# Editing a minibinder against Protein insensitive

The binder covered a largely helical surface on Protein insensitive from Eumeta variegata, where arginines and lysines lay among acidic residues, threonines and exposed methionines.

Target sequence: MVPIGTGTTLVPKEVYSKINWKSYTMATRKLLMAVFSRRTLATHSLTGKASPAFLSKPAKLCLDPEKVSDIVMTVTANSHVKGSLVRSAITTKCADENKMLKLQMQKKQRQRTLEASAADKDLQEGAAAEVTSE

Starting binder, 94 residues: SEAEAARAEFREFLRSFFRALDRGEDIEDKLEDVAYFYRDNIHLIYYDGRYVSRRFDRAKEKLWDIEQSGDEEEVAELIREVRRDMLRLYEAVQ

Here is the predicted structure of the unmutated complex.
Amino acid sequence: MVPIGTGTTLVPKEVYSKINWKSYTMATRKLLMAVFSRRTLATHSLTGKASPAFLSKPAKLCLDPEKVSDIVMTVTANSHVKGSLVRSAITTKCADENKMLKLQMQKKQRQRTLEASAADKDLQEGAAAEVTSE
Amino acid sequence: SEAEAARAEFREFLRSFFRALDRGEDIEDKLEDVAYFYRDNIHLIYYDGRYVSRRFDRAKEKLWDIEQSGDEEEVAELIREVRRDMLRLYEAVQ
């Protein structure tokens, strides 16, 4: 494990050693994935605001600000970019993960609706067939 | 040239993704490496941006479906579809 930023956030050595610092967006992504779970990234943000499109969320769903600060410090130091760009990259990664989560939820909802409609249609077709077969 | 070097590097990221796909490990990580490299270098790698973006989105959805599937035949078909989509992208970027 390798400490980053203030030293309270730890990243696996094998992940840290492979970071491409020439791209601050890739570096930010790699650190985010090493520090947070995919579900955390998909459901959290820098400010704790939920996406208004599909969830009502309490204000306390924000990324651990200490870990975020450590990531920002590390990327700014190694990639030589402003912290605002790194924070924008964090927001972008969270948005990307949220988009994929929403698409999966929508896909599952459409599948359940199709299965329910197919079951209802099968019952209706069966009832109609019984009537006409009389 | 800078564009030739960027395209060569983009293809190398894609080759790394194909190796990950064959191993069954780090697949999405390598796919995102490709996508982020493209996003950062679109001015040098230019092709049809909508074509490229849609292939990344489809591939990500299929990787999610693979993770959620308990059907080995479905998983195998999804892997073939992802490989095909990314191979077409590899061939298109020259």
């Amino acid at each position: 494990m390798v400490p980053i930023g203030t030293g309270t956030t730890l990243v696996p050595k094998e992940v840290y050693s492979k970071i491409n610092w020439k791209s601050y967006t890739m570096a930010t992504r790699k650190l985010l994935m090493a520090v947070f779970s995919r579900r955390t990234l998909a459901t959290h943000s820098l400010t704790g605001k939920a996406s208004p499109a599909f969830l009502s969320k309490p204000a306390k769903l924000c990324l651990d600000p200490e870990k975020v600060s450590d990531i920002v410090m590390t990327v700014t130091a190694n990639s030589h970019v402003k912290g605002s760009l790194v924070r924008s990259a964090i927001t972008t990664k969270c948005a990307d993960e949220n988009k994929m989560l929403k698409l999966q939820m929508q896909k599952k909802q459409r599948q359940r609706t199709l299965e329910a409609s197919a079951a209802d249609k099968d019952l209706q077709e069966g009832a109609a067939a019984e009537v006409t077969s009389e | 040239s800078e564009a030739e070097a960027a395209r060569a590097e983009f293809r190398e990221f894609l080759r790394s993704f194909f190796r990950a796909l064959d191993r069954g490990e780090d697949i999405e990580d390598k796919l995102e490496d490709v996508a982020y490299f493209y996003r950062d270098n679109i001015h040098l790698i230019y092709y049809d941006g909508r074509y490229v973006s849609r292939r990344f989105d489809r591939a990500k959805e299929k990787l999610w479906d693979i993770e959620q599937s308990g059907d080995e035949e479905e998983v195998a078909e999804l892997i073939r579809e992802v490989r095909r989509d990314m191979l077409r992208l590899y061939e298109a970027v020259q």

No binder here was made or assayed; all structures and outcomes were computed.

Each variant was compared with the template, the best design so far and initially the starting binder. Edited positions belong to the binder, and their contact partners to the target.

## 1. Phe13→Tyr + Asp33→Glu + Tyr36→Ser

Phe13 and Asp33 rested on target Met26, and Asp33 formed salt bridges with Arg29 and Lys30. Tyr36 lay against Thr25 and Arg29 and hydrogen-bonded to Asp96. One would expect this variant to bind far more weakly than the template. It had no reliable pose. Losing the ring at 36 was a plausible cause, but the edits could not be separated.

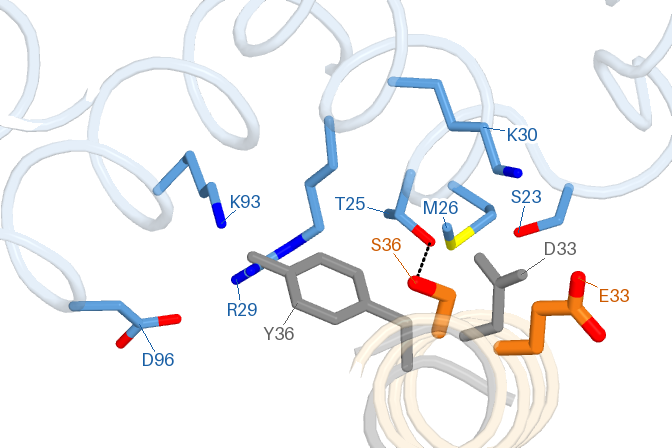
Tyr36→Ser and Asp33→Glu near target Thr25, Met26, Arg29 and Lys30, with old side chains gray, new ones orange and target residues blue. Here and below, any dashes link polar atoms that lie close in one sampled model; the text follows the consensus of the predictions, so the two can differ.

## 2. Tyr36→Phe

This edit removed only the hydroxyl, which had bonded to target Asp96. The variant probably bound worse, according to the prediction. Its placement was uncertain, suggesting that a plain phenyl ring was insufficient in this partly polar site.

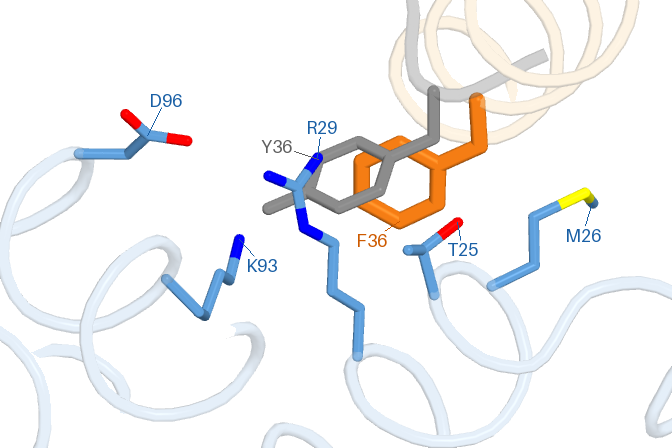
Tyr36→Phe beside target Thr25, Arg29 and Asp96.

## 3. Tyr36→Leu + Phe37→Tyr

Tyr36 covered target Thr25 and Arg29, while Phe37 only grazed Met26. These edits undermined the predicted interaction. No dependable pose emerged. Leucine offered neither a flat face nor a polar group, though the added hydroxyl at 37 may also have mattered.

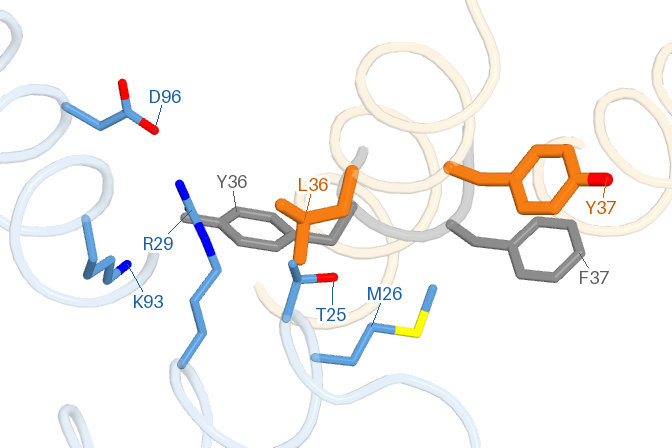
Tyr36→Leu and Phe37→Tyr near target Thr25, Met26 and Arg29.

## 4. Glu28→Asp + Glu32→Ile + Glu61→Asp

Glu28 paired with target Arg38, and Glu32 with Arg29 and Lys93; both sat near the like-charged Glu97. Glu61 brushed Met100, Leu103 and Gln104. Much weaker binding was expected, and the model could not settle on a pose. Removing the charge between two basic residues at 32 was a likely contributor.

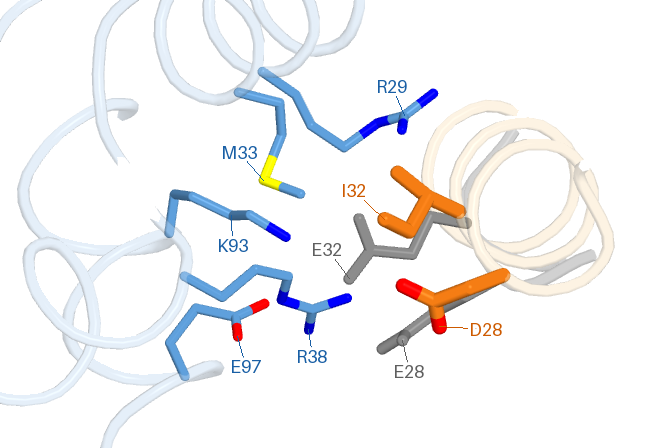
Glu32→Ile and Glu28→Asp, overlaid on the template's pose, near target Arg29, Arg38, Lys93 and Glu97.

## 5. Asp33→Pro

Asp33, in the binder's second helix, touched target Met26 and bridged Arg29 and Lys30. The proline variant was predicted to bind far worse and lacked a convincing pose. Proline has no charge and no backbone amide hydrogen, so it probably cost the salt bridges and distorted the helix too.

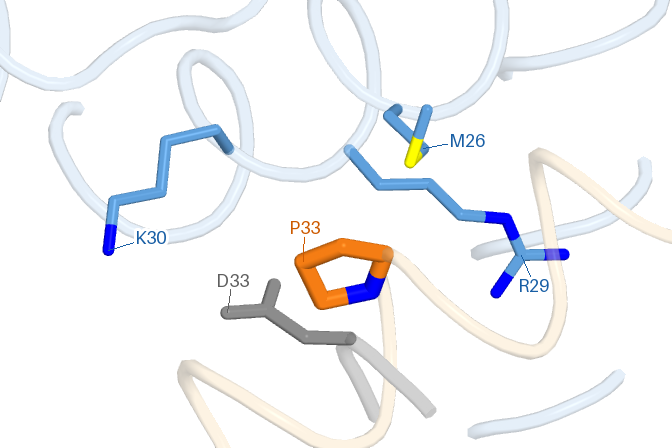
Asp33→Pro beside target Met26, Arg29 and Lys30.

## 6. Asp29→Glu

Binder Asp29 formed salt bridges with target Arg29 and Lys30. Lengthening it weakened the modelled interaction and left the pose unresolved. Since the charge was unchanged, the extra methylene may have carried the carboxylate past its best position.

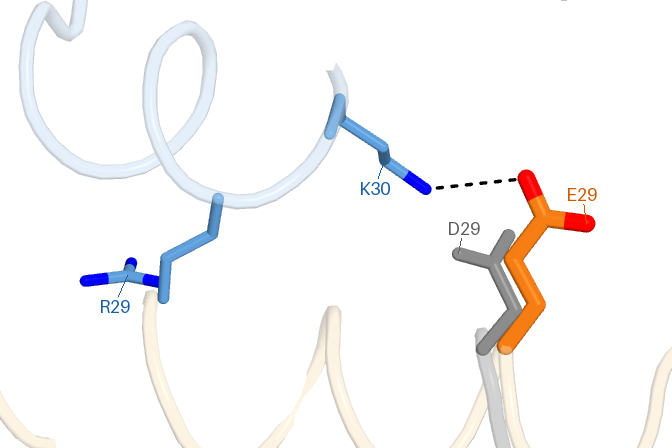
Binder Asp29→Glu facing target Arg29 and Lys30.

## 7. Glu32→Asn + Tyr36→Ile + Asp65→Tyr

Glu32 and Tyr36 both leaned on target Arg29, and Asp65 paired with Lys107. One would expect a much looser complex from this variant. No trustworthy pose was found. Two acids and the ring at 36 disappeared together, and any of these losses could have contributed.

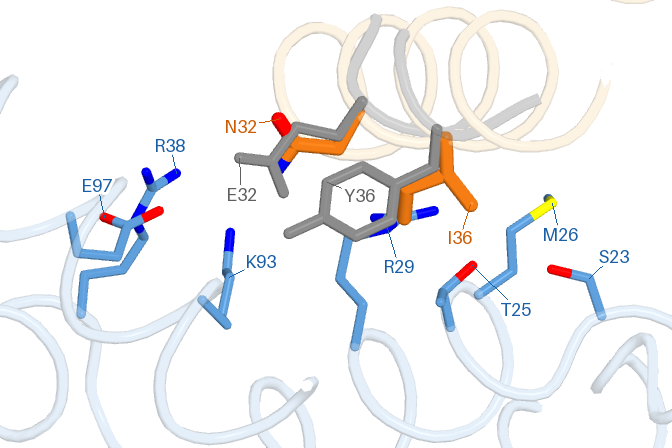
Tyr36→Ile and Glu32→Asn, superposed on the template's pose, near target Thr25, Arg29 and Lys93.

## 8. Glu28→Met

Glu28 had a salt bridge to target Arg38 but lay close to Glu97. The methionine variant was predicted to bind better and became the template. Met28 packed against Met100, and binder Glu32 took over the bridge to Arg38, although Trp64 lost a hydrogen bond to Gln104. The edit probably relieved repulsion while leaving Arg38 with a partner.

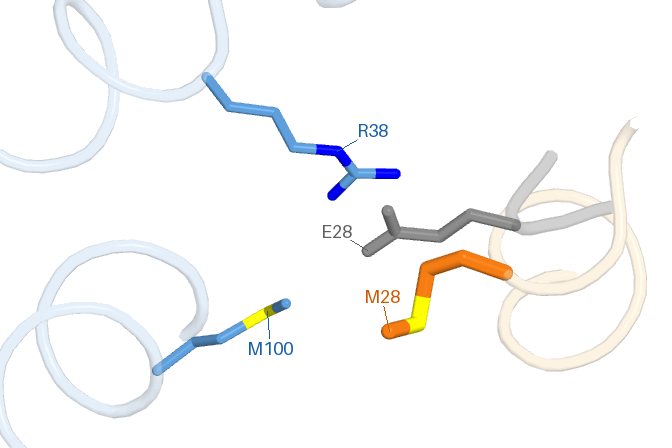
Glu28→Met with target Arg38 and Met100.

## 9. Asp40→Leu

Asp40, in a binder loop, hydrogen-bonded to target Ser23 and Thr25 and rested on the latter. The edit badly undermined the predicted interaction, leaving no credible pose. Leucine may have been too bulky here, or unable to hold the loop's shape.

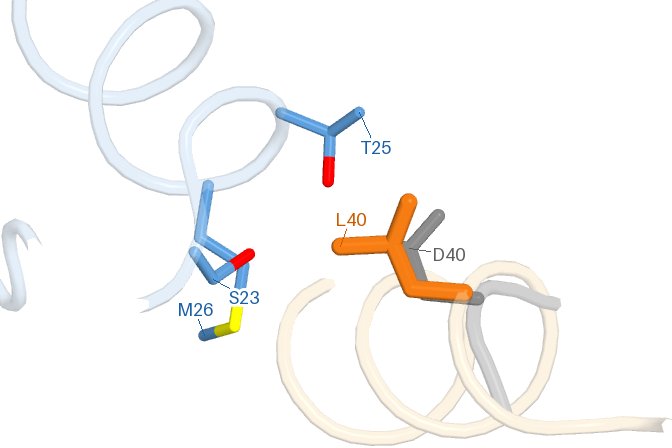
Asp40→Leu, overlaid on the template's pose, near target Ser23, Thr25 and Met26.

## 10. Trp64→His

Trp64, on the third helix, lay against target Gln104. One would expect the histidine variant to bind more tightly, and it was carried forward. His64 packed on both Met100 and Gln104 and restored the hydrogen bond to Gln104. The smaller, more polar ring apparently fitted this spot more closely.

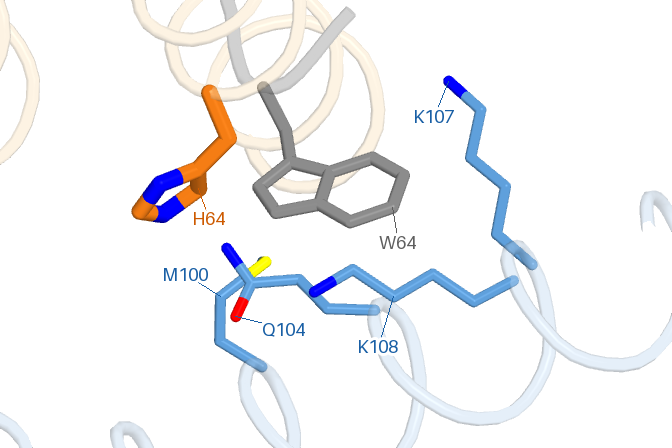
Trp64→His near target Met100, Gln104 and Lys107.

## 11. Arg39→Asn

Arg39 formed a salt bridge with target Asp96. The variant was predicted to bind about equally, and the template stayed. Asn39 made no lasting contact, Tyr36 lost its bond to Asp96, and Asp40 stopped packing on Thr25. New contacts may have compensated: Met28 with Arg38, Tyr36 with Thr25, and a backbone hydrogen bond between binder Asp29 and target Arg29. Neither link to Asp96 appeared essential.

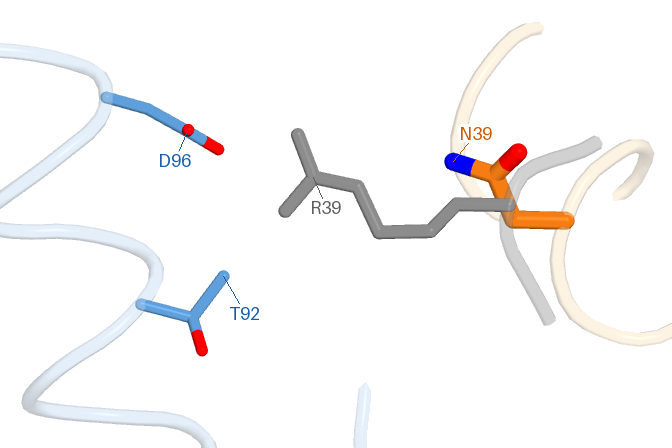
Arg39→Asn near target Thr92 and Asp96.

## 12. Asp29→Glu + Glu32→Phe + Arg39→Ile

Asp29 paired with target Arg29 and Lys30, Glu32 with Arg29, Arg38 and Lys93, and Arg39 with Asp96. Together the edits severely weakened the computed interaction, and the pose was indeterminate. Glu29 had already been unfavorable alone, and phenylalanine at 32 presumably left the basic cluster short of a countercharge.

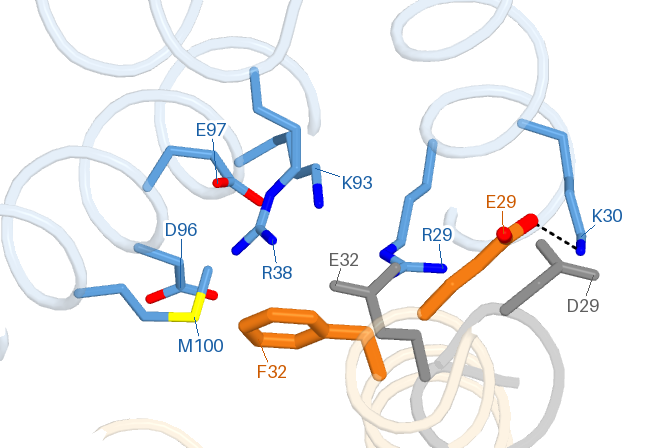
Glu32→Phe and Asp29→Glu near target Arg29, Lys30, Arg38 and Lys93.

## 13. Glu32→Asp

Glu32 reached three basic target residues: Arg29, Arg38 and Lys93. With aspartate, one would expect far weaker binding. Asp32 kept the bridges to Arg38 and Lys93 and stayed near Glu97, but lost both packing and pairing with Arg29. Tyr36 gained a contact with Lys93. The shorter acid seemed unable to span the cluster.

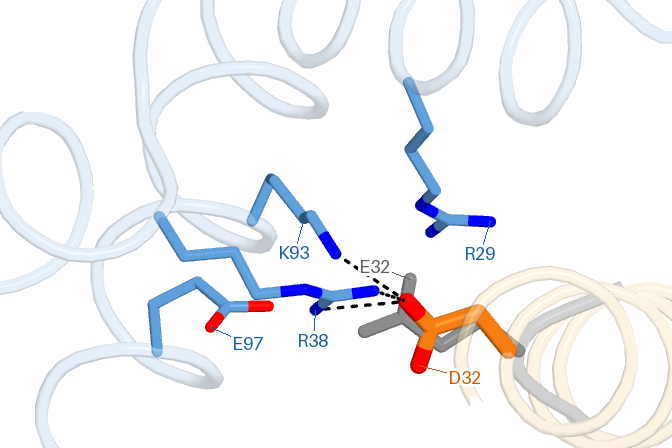
Glu32→Asp among target Arg29, Arg38, Lys93 and Glu97.

## 14. Glu32→Lys + Arg39→Val + His64→Arg

Glu32 held the target's basic cluster, Arg39 paired with Asp96, and His64 touched Met100 and Gln104. The variant bound far worse in the prediction and could not be placed reliably. A positive charge among three others at 32 was the likeliest problem, though it was not tried alone.

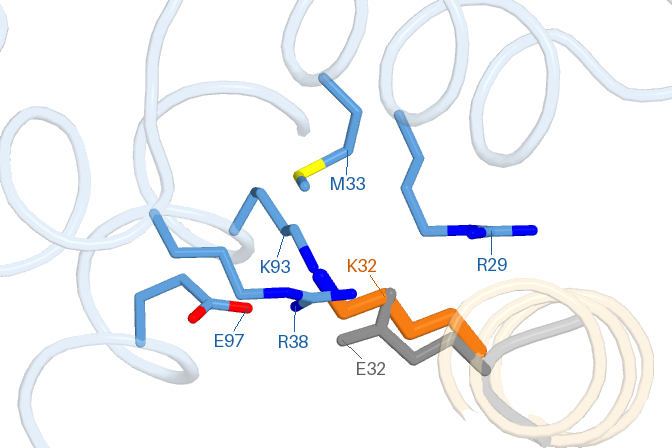
Glu32→Lys, superposed on the template's pose, among target Arg29, Arg38, Lys93 and Glu97.

## 15. Phe13→Tyr + Met28→Arg + His64→Trp

Phe13 sat on target Met26, Met28 now only skimmed Arg38, and His64 hydrogen-bonded to Gln104. The edits undermined the modelled interaction. Tyr13 kept the Met26 contact, and Arg28 pressed against the like-charged Arg38. Trp64 touched Arg38, Met100 and Gln104 but made no hydrogen bond. Repulsion and the missing bond may have outweighed the added packing.

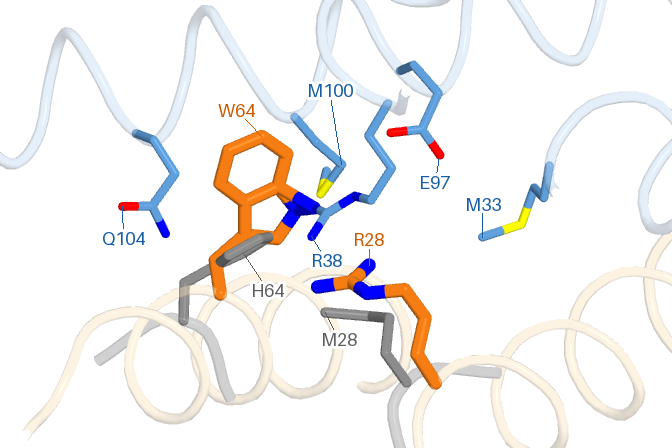
His64→Trp and Met28→Arg near target Arg38, Met100 and Gln104.

## 16. Tyr36→Phe + Ser53→Thr

Tyr36 packed on target Arg29 and bonded to Asp96, while Ser53 scarcely reached Lys99. One would expect this variant to bind much more weakly. Phe36 lay on Met26 and Arg29 without the hydrogen bond, Thr53 had no stable partner, and binder Asp40 gained a bond to Ser23. The result agreed with variant 2, but the contacts did not explain its size.

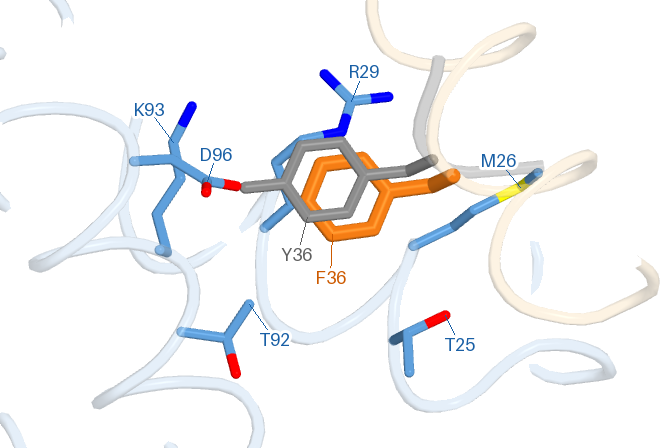
Tyr36→Phe near target Met26, Arg29 and Asp96.

## 17. Phe13→Tyr + Ile27→Glu + Ala35→Gln

Phe13 touched target Met26; Ile27 and Ala35 had no persistent target contacts. The variant was predicted to bind better and became the template. Tyr13 stayed on Met26, and Glu27 and Gln35 found no steady partners. Elsewhere, Tyr36 gained packing on Thr25 as Asp40 lost it, Asp40 bonded to Ser23, and His64 slipped off Met100. These shifts offered no clear explanation, and no single edit could be credited.

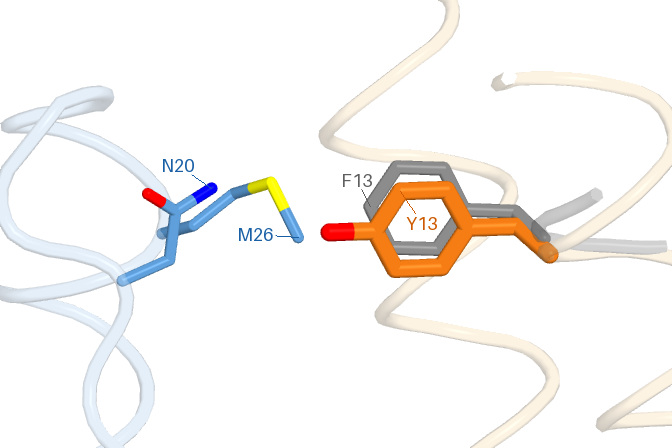
Phe13→Tyr beside target Asn20 and Met26.

## 18. Tyr36→Trp + Asp40→Pro

Tyr36 lay on target Thr25 and Arg29 and bonded to Asp96; Asp40 bonded to Ser23 and Thr25. The pair reinforced the predicted interaction and was kept. Trp36 packed against Thr25, Met26, Arg29, Ala89, Thr92 and Lys93, and made a backbone hydrogen bond with Thr25. Pro40 rested on Thr25, and His64 returned to Met100. The broad indole and a stiffer loop plausibly repaid the lost polar contacts, although their shares were unknown.

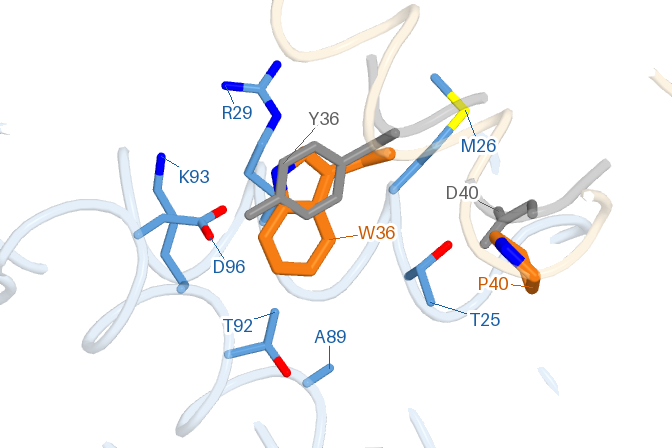
Tyr36→Trp and Asp40→Pro against target Thr25, Met26, Arg29, Ala89, Thr92 and Lys93.

## 19. Met28→Leu + Asp29→Ala + His64→Asn

Met28 lightly touched target Arg38, Asp29 bridged Arg29 and Lys30, and His64 packed on Met100 and Gln104. Far weaker binding was expected, and no firm pose emerged. Losing the acid at 29 probably contributed, though the other edits could not be excluded.

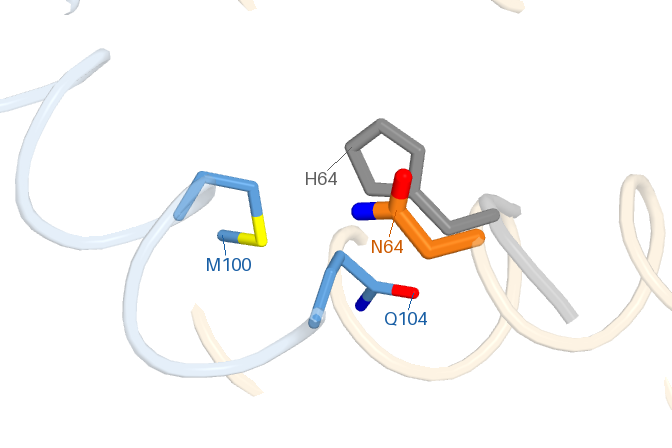
His64→Asn, overlaid on the template's pose, near target Met100 and Gln104.

## The final design

Variant 18 was the best overall, with a confidently modelled interface and predicted binding far better than the start. It carried Phe13→Tyr + Ile27→Glu + Glu28→Met + Ala35→Gln + Tyr36→Trp + Asp40→Pro + Trp64→His. In this complex, Tyr13 also hydrogen-bonded to target Asn20.

Final sequence: SEAEAARAEFREYLRSFFRALDRGEDEMDKLEDVQWFYRPNIHLIYYDGRYVSRRFDRAKEKLHDIEQSGDEEEVAELIREVRRDMLRLYEAVQ

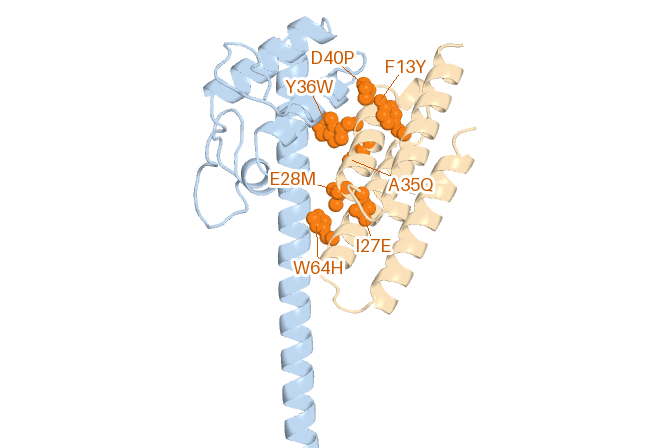
The final complex, with the target pale blue, the binder pale orange and side chains differing from the start as orange spheres.

## What the target wanted

The predictions favored acids on the binder's second helix, facing target Arg29, Lys30, Arg38 and Lys93. Length mattered as well as charge: aspartate at 29 and glutamate at 32, alongside Asp33. At 28, near target Glu97, neutral methionine was preferred to glutamate.

Position 36 favored a large aromatic with a polar group, either tyrosine or, together with Pro40, tryptophan. Binder Tyr13 and Phe37 covered target Met26. On the third helix, histidine suited position 64, Lys60 and Glu61 packed on target Met100, and Asp57 and Asp65 paired with target Lys99 and Lys107. Binder Arg39 could give way to asparagine with little predicted change.

The predictions argued against resizing the acids at 29 and 32, proline at 33, phenylalanine at 36 and leucine at 40. Evidence from combined edits also discouraged removing those acids, placing positive charge at 28 or 32, and using nonaromatic residues at 36.